Designing a minibinder against FliW

The binder covers a surface of the bacterial flagellar assembly factor FliW that combines aromatic and aliphatic side chains, acidic loops and an exposed strand edge. The structures and binding effects described here all come from computed models, not from measurements.

Target sequence: MKINTSRFGEVEVDEELIFNFVEPILGYEQLTKFILLDHTPDSPFKWLQSAEDQNVAFPVTFPAFFGIEYQFVISEEKAKKLELTKAEDLLSFNITCVPQGNPQNATVNLVGPLVVNMVNKKSMQLVLTNVSFSTKHKLFNQPVPKVEKPENVLS

Starting binder, 67 residues: MELTKKERMEITIKLAMDMIKNPTIDKDGNLVVPIKSREERKEIVKEYEEKYDDPLIKYLLKFLKNN

Here is the predicted structure of the unmutated complex.
Amino acid sequence: MKINTSRFGEVEVDEELIFNFVEPILGYEQLTKFILLDHTPDSPFKWLQSAEDQNVAFPVTFPAFFGIEYQFVISEEKAKKLELTKAEDLLSFNITCVPQGNPQNATVNLVGPLVVNMVNKKSMQLVLTNVSFSTKHKLFNQPVPKVEKPENVLS
Amino acid sequence: MELTKKERMEITIKLAMDMIKNPTIDKDGNLVVPIKSREERKEIVKEYEEKYDDPLIKYLLKFLKNN
Repeated sequence: MKINTSRFGEVEVDEELIFNFVEPILGYEQLTKFILLDHTPDSPFKWLQSAEDQNVAFPVTFPAFFGIEYQFVISEEKAKKLELTKAEDLLSFNITCVPQGNPQNATVNLVGPLVVNMVNKKSMQLVLTNVSFSTKHKLFNQPVPKVEKPENVLS
Repeated sequence: MELTKKERMEITIKLAMDMIKNPTIDKDGNLVVPIKSREERKEIVKEYEEKYDDPLIKYLLKFLKNN
């Protein structure tokens, strides 16, 4: 299957890799079909491209790639709607904002993770409640010096 | 060994899924989804480094090692 995109031109996509949003991304309630495309293949950032609107794509990432400690809850109701029965089937990623000219200020929305059941590609955006997470969590913090060997609290 | 664009994305997705700790069910039946510890993630990165020679995947794995 081929789709047109404003950013990447015509892209050949595998229909089995199309994510089907059974609950929408906020603000884009009429768009239900998306695919992950490379921003650049070596980058932790990807594009979540609409298969239905060539002009709609979101920059996304995986918080674990940045070492972010991140835990969330999927309600039984939402898990049933995804038909999600095993964690090993779960893909999770988050929408980002990458400011032009200052990519070190890139942020990630930890309140609204996107979740996919990779068996059936059913997807949704969660809106986490009663959490202290940020919608604009900075991806690049000042690094604490790291050592290669295991260091405990004594270092 | 040269990987296709699709193969690289599939590896990236698999890597992201492997970073998720096995979930638990809480008392209300909800799925709790934690991320693996830093040590567990480093072990996963080592496994991927041994399995794949692709230079673009290796660069991504180098990024993960620094986080």

The binder's first and third helices flank the target's F65, and a short binder strand pairs with the target's F72 and I74. Each step mutates the parent, meaning the best design so far, and is compared with it.

Q: In the starting binder, L15 rests on the target's F65 and N67 on its F66. What is the call on L15Q/N67F: keep, cut or indifferent?

A: Cut; predicted binding worsens greatly. The binder takes a different pose, with Q15 making no steady contact and F67 meeting the target's K46, T61, F62 and F65. Losing a nonpolar partner for F65 may be costly, but either mutation could be responsible.

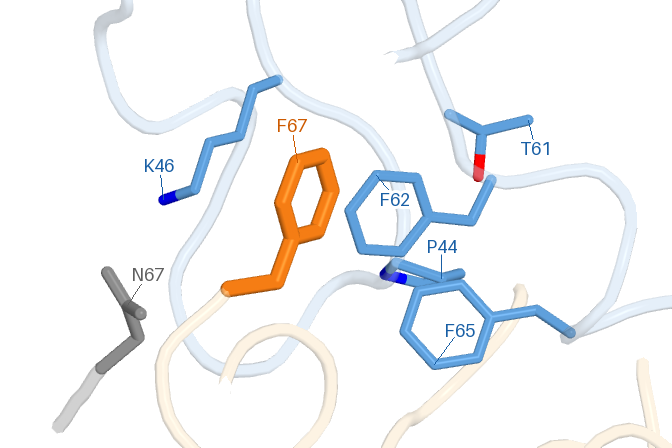
N67F near the target's K46, T61, F62 and F65, with the old binder laid onto the new pose, the old side chain gray, the new one orange and target residues blue. Each close-up shows one of several predicted models, with close polar atoms joined by dashes; the description keeps to bonds found in a majority of the models.

Q: The binder's K5 has no steady contact, while M9, also in the first helix, lies against the target's L36, L37, D38 and K46. Is the K5N/M9L variant going to bind worse?

A: No, about equally in the prediction. N5 grazes the target's P41, and L9 retains only L36 and D38. Methionine's longer reach seems dispensable, though new binder contacts, R8 with P41 and L60 with D42, might compensate.

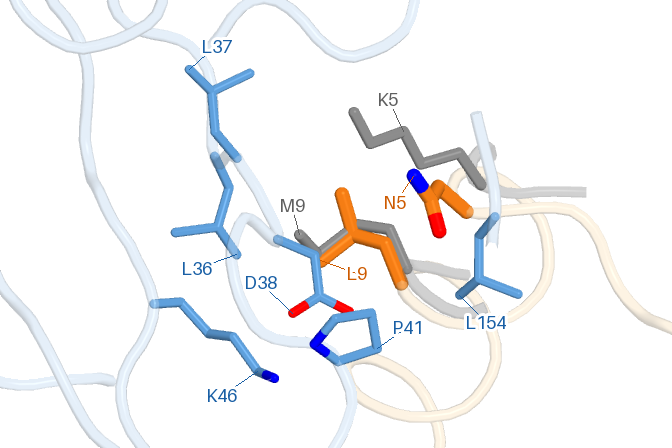
K5N/M9L with the target's L36, L37, D38, P41 and K46.

Q: In the third helix, Y59 touches the target's D42 and L64 its F65. Is Y59K/L64V likely to be harmful to binding?

A: No, it is predicted to be beneficial, and this variant becomes the parent. K59 and V64 keep the same partners, so the contacts do not explain the gain. Lysine may suit the acidic D42, or the smaller valine may fit better beside F65, but neither is tested alone.

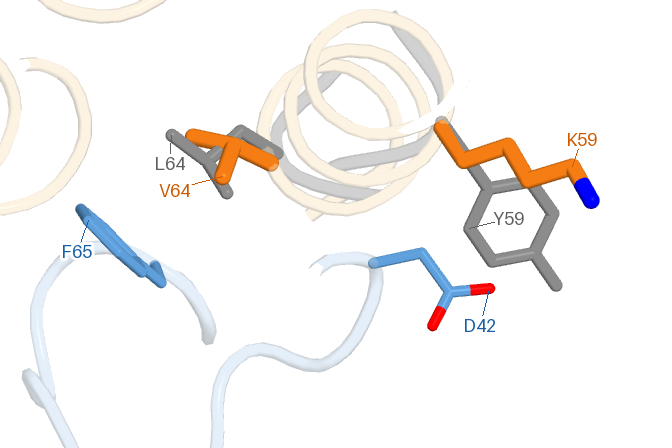
Y59K/L64V with the target's D42 and F65.

Q: The binder's loop residue D28 only brushes the target's E76. Where does D28Q belong: stronger binder, weaker binder or no change?

A: No change is predicted. Q28 is just as peripheral. Removing a negative charge near a glutamate could relieve repulsion, but these side chains are probably too loosely associated for it to matter.

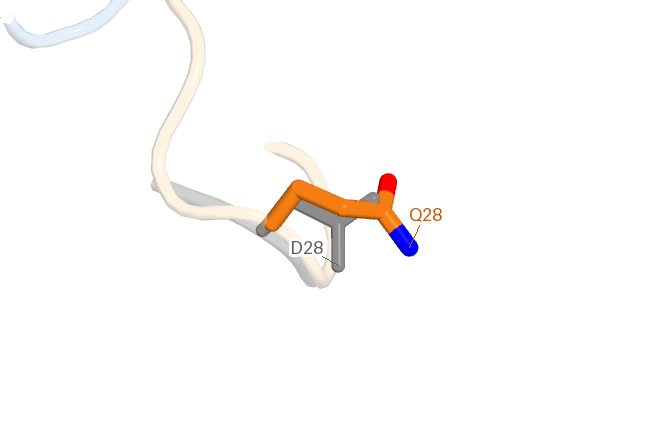
D28Q, with no target residue close enough to be drawn.

Q: L15, in the binder's first helix, sits against the target's F65. Is L15Y harmful or helpful?

A: Very harmful, according to the model. Y15 still touches F65, while the binder's M9 loses the target's K46, which hardly accounts for so large a drop. Since the glutamine variant also fares badly, this position probably needs leucine's compact, wholly nonpolar shape, whether for the interface or for the binder's own fold.

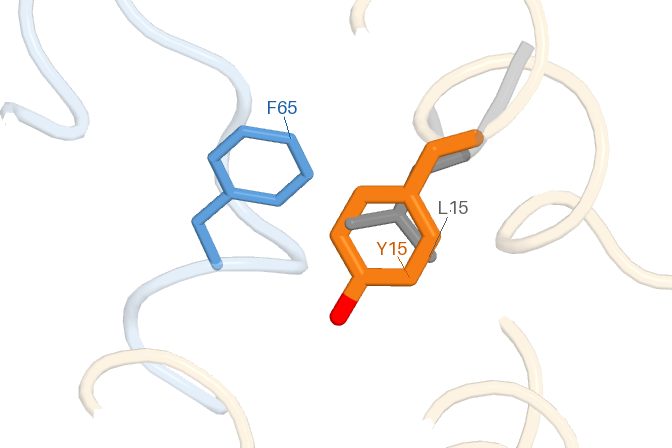
L15Y beside the target's F65.

Q: The binder's M9 spans the target's L36, L37, D38 and K46. Does M9H strengthen binding?

A: No, predicted binding stays about the same. H9 keeps those partners and adds hydrogen bonds to D38, K46 and the L36 backbone, while the binder's K59 forms a salt bridge with D42. The new bonds may only repay the cost of taking polar groups out of water. With leucine also tolerated, this position looks permissive.

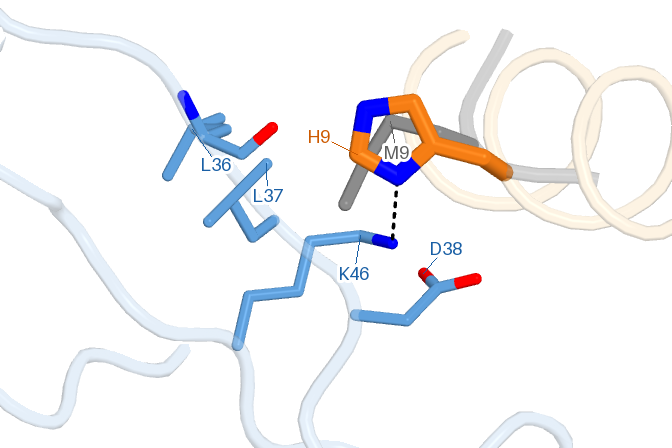
M9H among the target's L36, L37, D38 and K46.

Q: I13, in the first helix, contacts the target's L36 and L91. Keep, cut or indifferent on I13V?

A: Indifferent; computed binding is flat. V13, a methyl group smaller, lets go of L36 but stays on L91. A branched nonpolar side chain that reaches L91 seems sufficient.

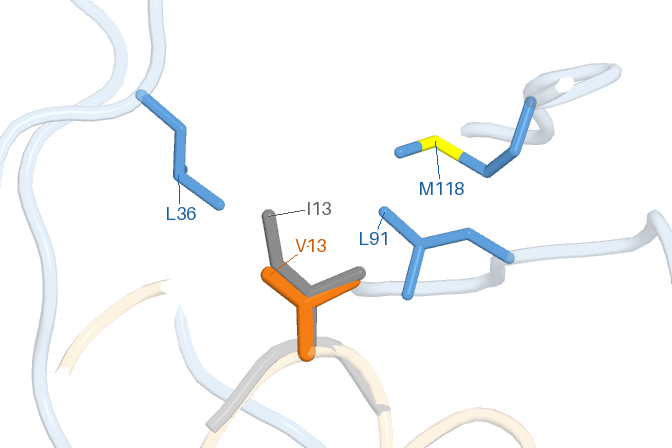
I13V with the target's L36, L91 and M118.

Q: In the same helix, K6 forms a salt bridge with the target's D14, and A16 nestles against its F62 and F65. Will K6R/A16K bind worse?

A: Yes, the model has it binding worse. R6 preserves the salt bridge. K16 keeps both phenylalanines, reaches the target's L91 and hydrogen bonds to S92, but the binder's M19 shifts from A64 to F65, I20 leaves L90 and V32 leaves Q71. A long, charged side chain crowding an aromatic site is the likelier cause, although the pair is not separated.

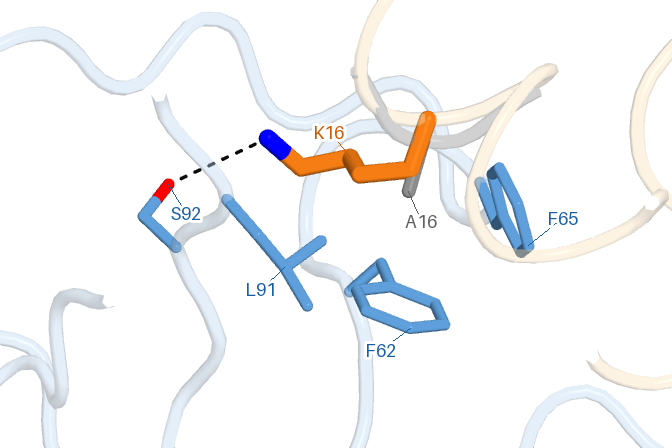
A16K among the target's F62, F65, L91 and S92.

Q: V32, on the binder's strand, leans on the target's Q71. Is V32Y likely to hurt binding?

A: No, it is expected to be neutral. Y32 keeps that contact and adds a hydrogen bond to Q71. Such a bond may be worth little when water can satisfy both partners equally well.

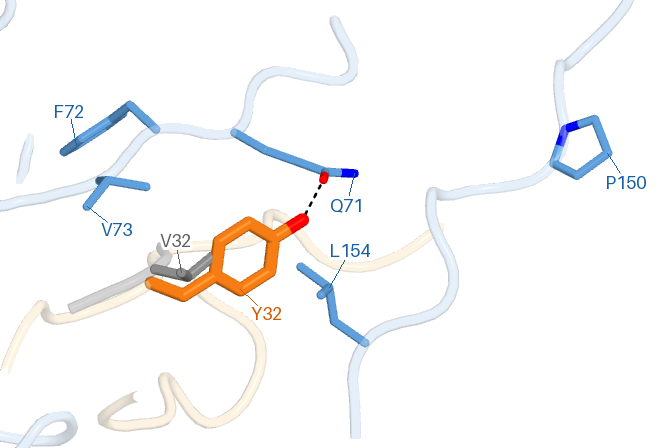
V32Y with the target's Q71, F72 and V73.

Q: The binder's loop residue P23 rests on the target's A87. Which bin takes P23A: stronger, weaker or no change?

A: No change, by prediction. A23 hardly reaches A87, and along the strand the binder's L31 gains the target's L84 while P34 loses Q71. Neither the proline's contact nor its rigidity appears essential.

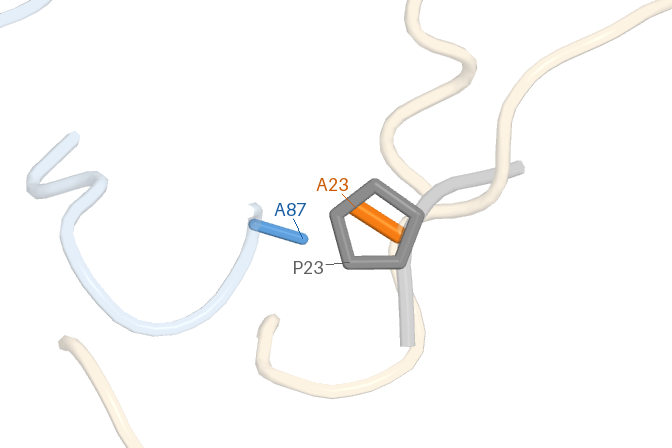
P23A beside the target's A87.

Q: Two binder loop residues, D28 and K36, just skim the target's E76 and E69, respectively. Does D28E/K36P harm or help?

A: Neither, apparently, in the model. E28 and P36 remain at the fringe. The binder's I35 gains a backbone hydrogen bond to the target's Y70 and P34 loses Q71, suggesting a local adjustment with no net benefit.

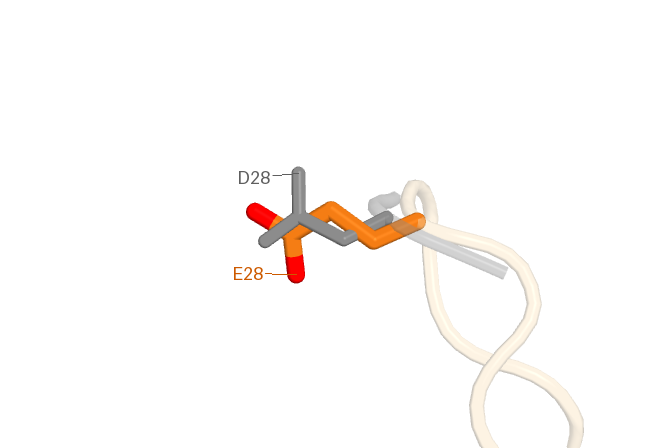
D28E, with no target residue near enough to be drawn.

Q: P34, at the end of the binder's strand, touches the target's Q71. Does P34A strengthen binding?

A: Yes, it strengthens predicted binding, and the variant becomes the parent. A34 still touches Q71, and the binder's I35 gains the target's P63 and a backbone hydrogen bond to Y70. Meanwhile I20 leaves L90, and the binder's N30 and R41 lose hydrogen bonds to the E76 and A64 backbones. Removing proline's constraint may let the strands pair more comfortably. The Y70 bond alone is not a full explanation, since it also appears in the neutral D28E/K36P variant.

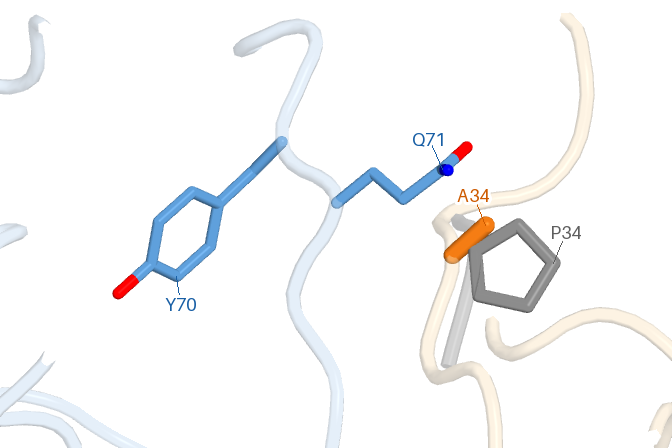
P34A with the target's Y70 and Q71.

Q: L56, in the third helix, lies on the target's P41 and D42. Is L56Y a keep, a cut or a matter of indifference?

A: Indifferent; modelled binding is level with the parent. Y56 has the same partners. This target loop seems to leave room for a ring without rewarding it.

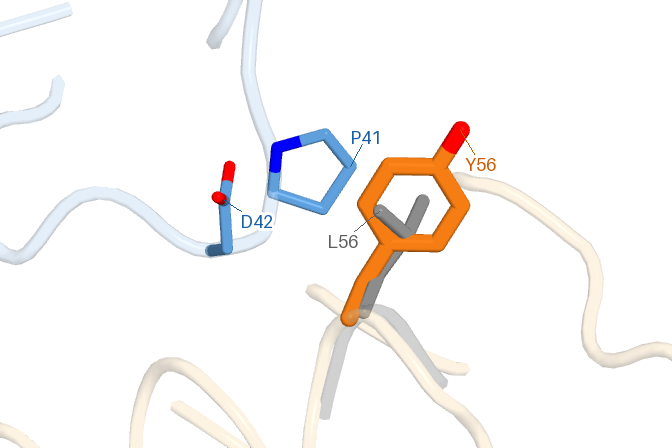
L56Y beside the target's P41 and D42.

Q: The binder's P23 contacts the target's A87, and K59 its D42. Is P23M/K59I going to bind worse?

A: No, it is predicted to bind about equally. M23 extends across the target's L84, K86 and A87, while the binder's L31 loses its packing against I74, so one contact may simply replace another. I59 still meets D42, hinting that a positive charge is unnecessary there.

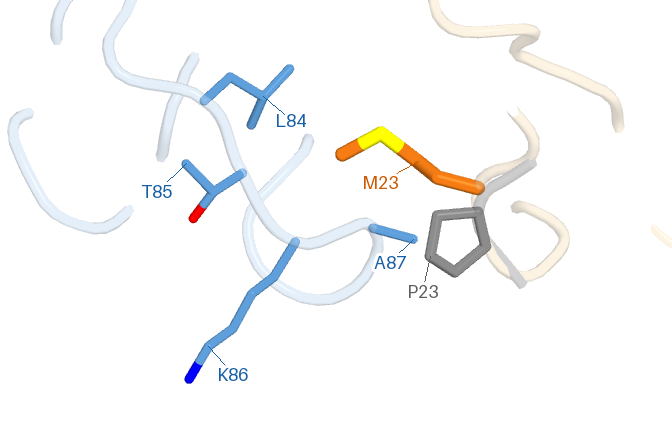
P23M with the target's L84, K86 and A87.

Q: The binder's V33 hydrogen bonds through its backbone to the target's F72 and sits against F72, I74 and L90, while L56 covers P41 and D42. Is V33M/L56Y likely to be harmful?

A: No, the computed effect is neutral. M33 loses I74 but keeps F72, L90 and the backbone bond, and Y56 again keeps its partners. The contacts lost with P34A return, without evident gain. The strand pairing and a nonpolar side chain probably matter more than valine's exact shape.

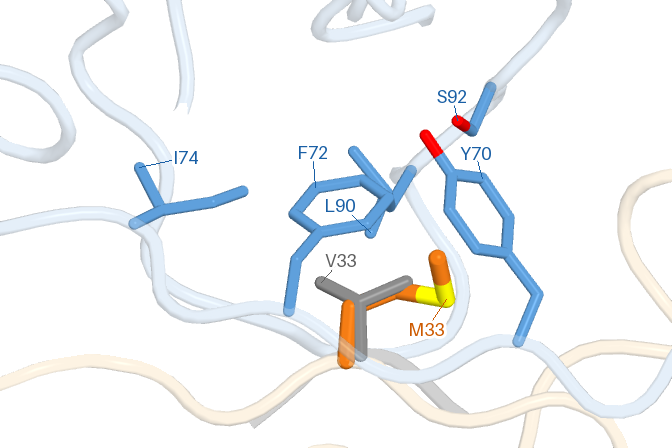
V33M among the target's Y70, F72, I74 and L90.

Q: K59, in the binder's third helix, touches the target's D42. How does K59E sort: stronger binder, weaker binder or no change?

A: No change is expected. E59 scarcely contacts D42, as might happen between like charges. Because reversing the charge costs so little, attraction to D42 is an unlikely explanation for the earlier gain from Y59K/L64V. That could instead reflect losing the tyrosine, gaining the valine, or both.

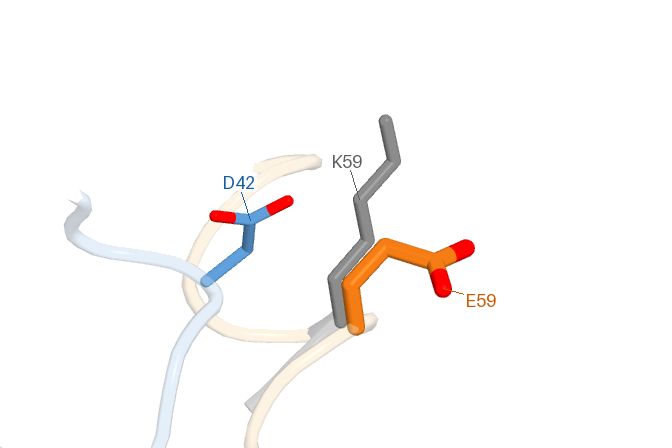
K59E beside the target's D42.

Q: The binder's L31 contacts the target's I74 and L84, and I35 its P63, A64 and Y70, with backbone hydrogen bonds to I74 and Y70, respectively. Is L31K/I35V harmful or helpful?

A: Neither, going by the prediction. K31 trades side-chain contact with I74 for A79 and keeps L84, while V35 loses only P63. Both backbone bonds survive, which probably explains the tolerance, and lysine's hydrocarbon stem may partly stand in for leucine.

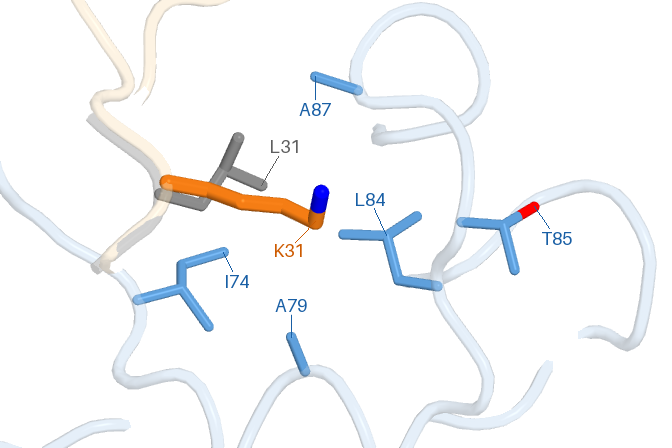
L31K with the target's I74, A79 and L84.

The best design overall carries Y59K/L64V and P34A. It is predicted to bind far better than the start, with a confidently modelled interface.

Final binder: MELTKKERMEITIKLAMDMIKNPTIDKDGNLVVAIKSREERKEIVKEYEEKYDDPLIKKLLKFVKNN

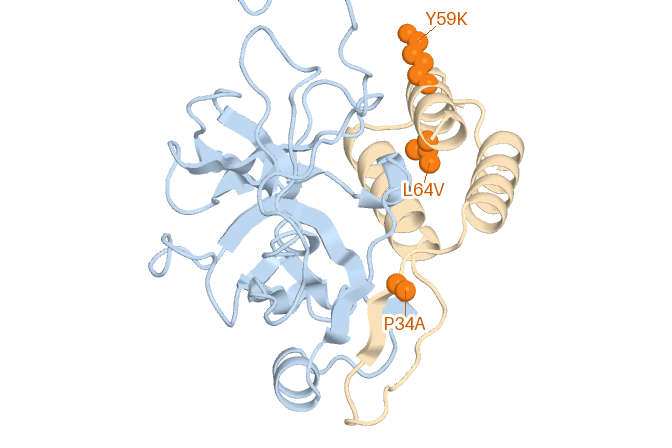
The whole final complex, with the target pale blue, the binder pale orange and the side chains that differ from the start as orange spheres.

The predictions favor a binder that surrounds the target's F65 with closely fitting side chains, here T12, L15, A16, L60 and V64. Leucine is preferred at binder position 15, and a small residue probably at 16. The binder's I13 and M17 supply nonpolar cover around the target's L91, F63 meets P44, F66 and F140, and K6 offers a positive charge to D14, though M17 and F63 go untested.

The models also favor backbone pairing from binder positions 31, 33 and 35 to the target's I74, F72 and Y70, with nonpolar side chains at 33 and 35 and alanine rather than proline at 34. Binder positions 9, 23, 28, 32, 56 and 59 accept varied chemistry, and extra hydrogen bonds at 9 and 32 bring no predicted gain. The substitutions to avoid are tyrosine at 15 and, less certainly because they come in pairs with other mutations, glutamine at 15, lysine at 16 and phenylalanine at 67.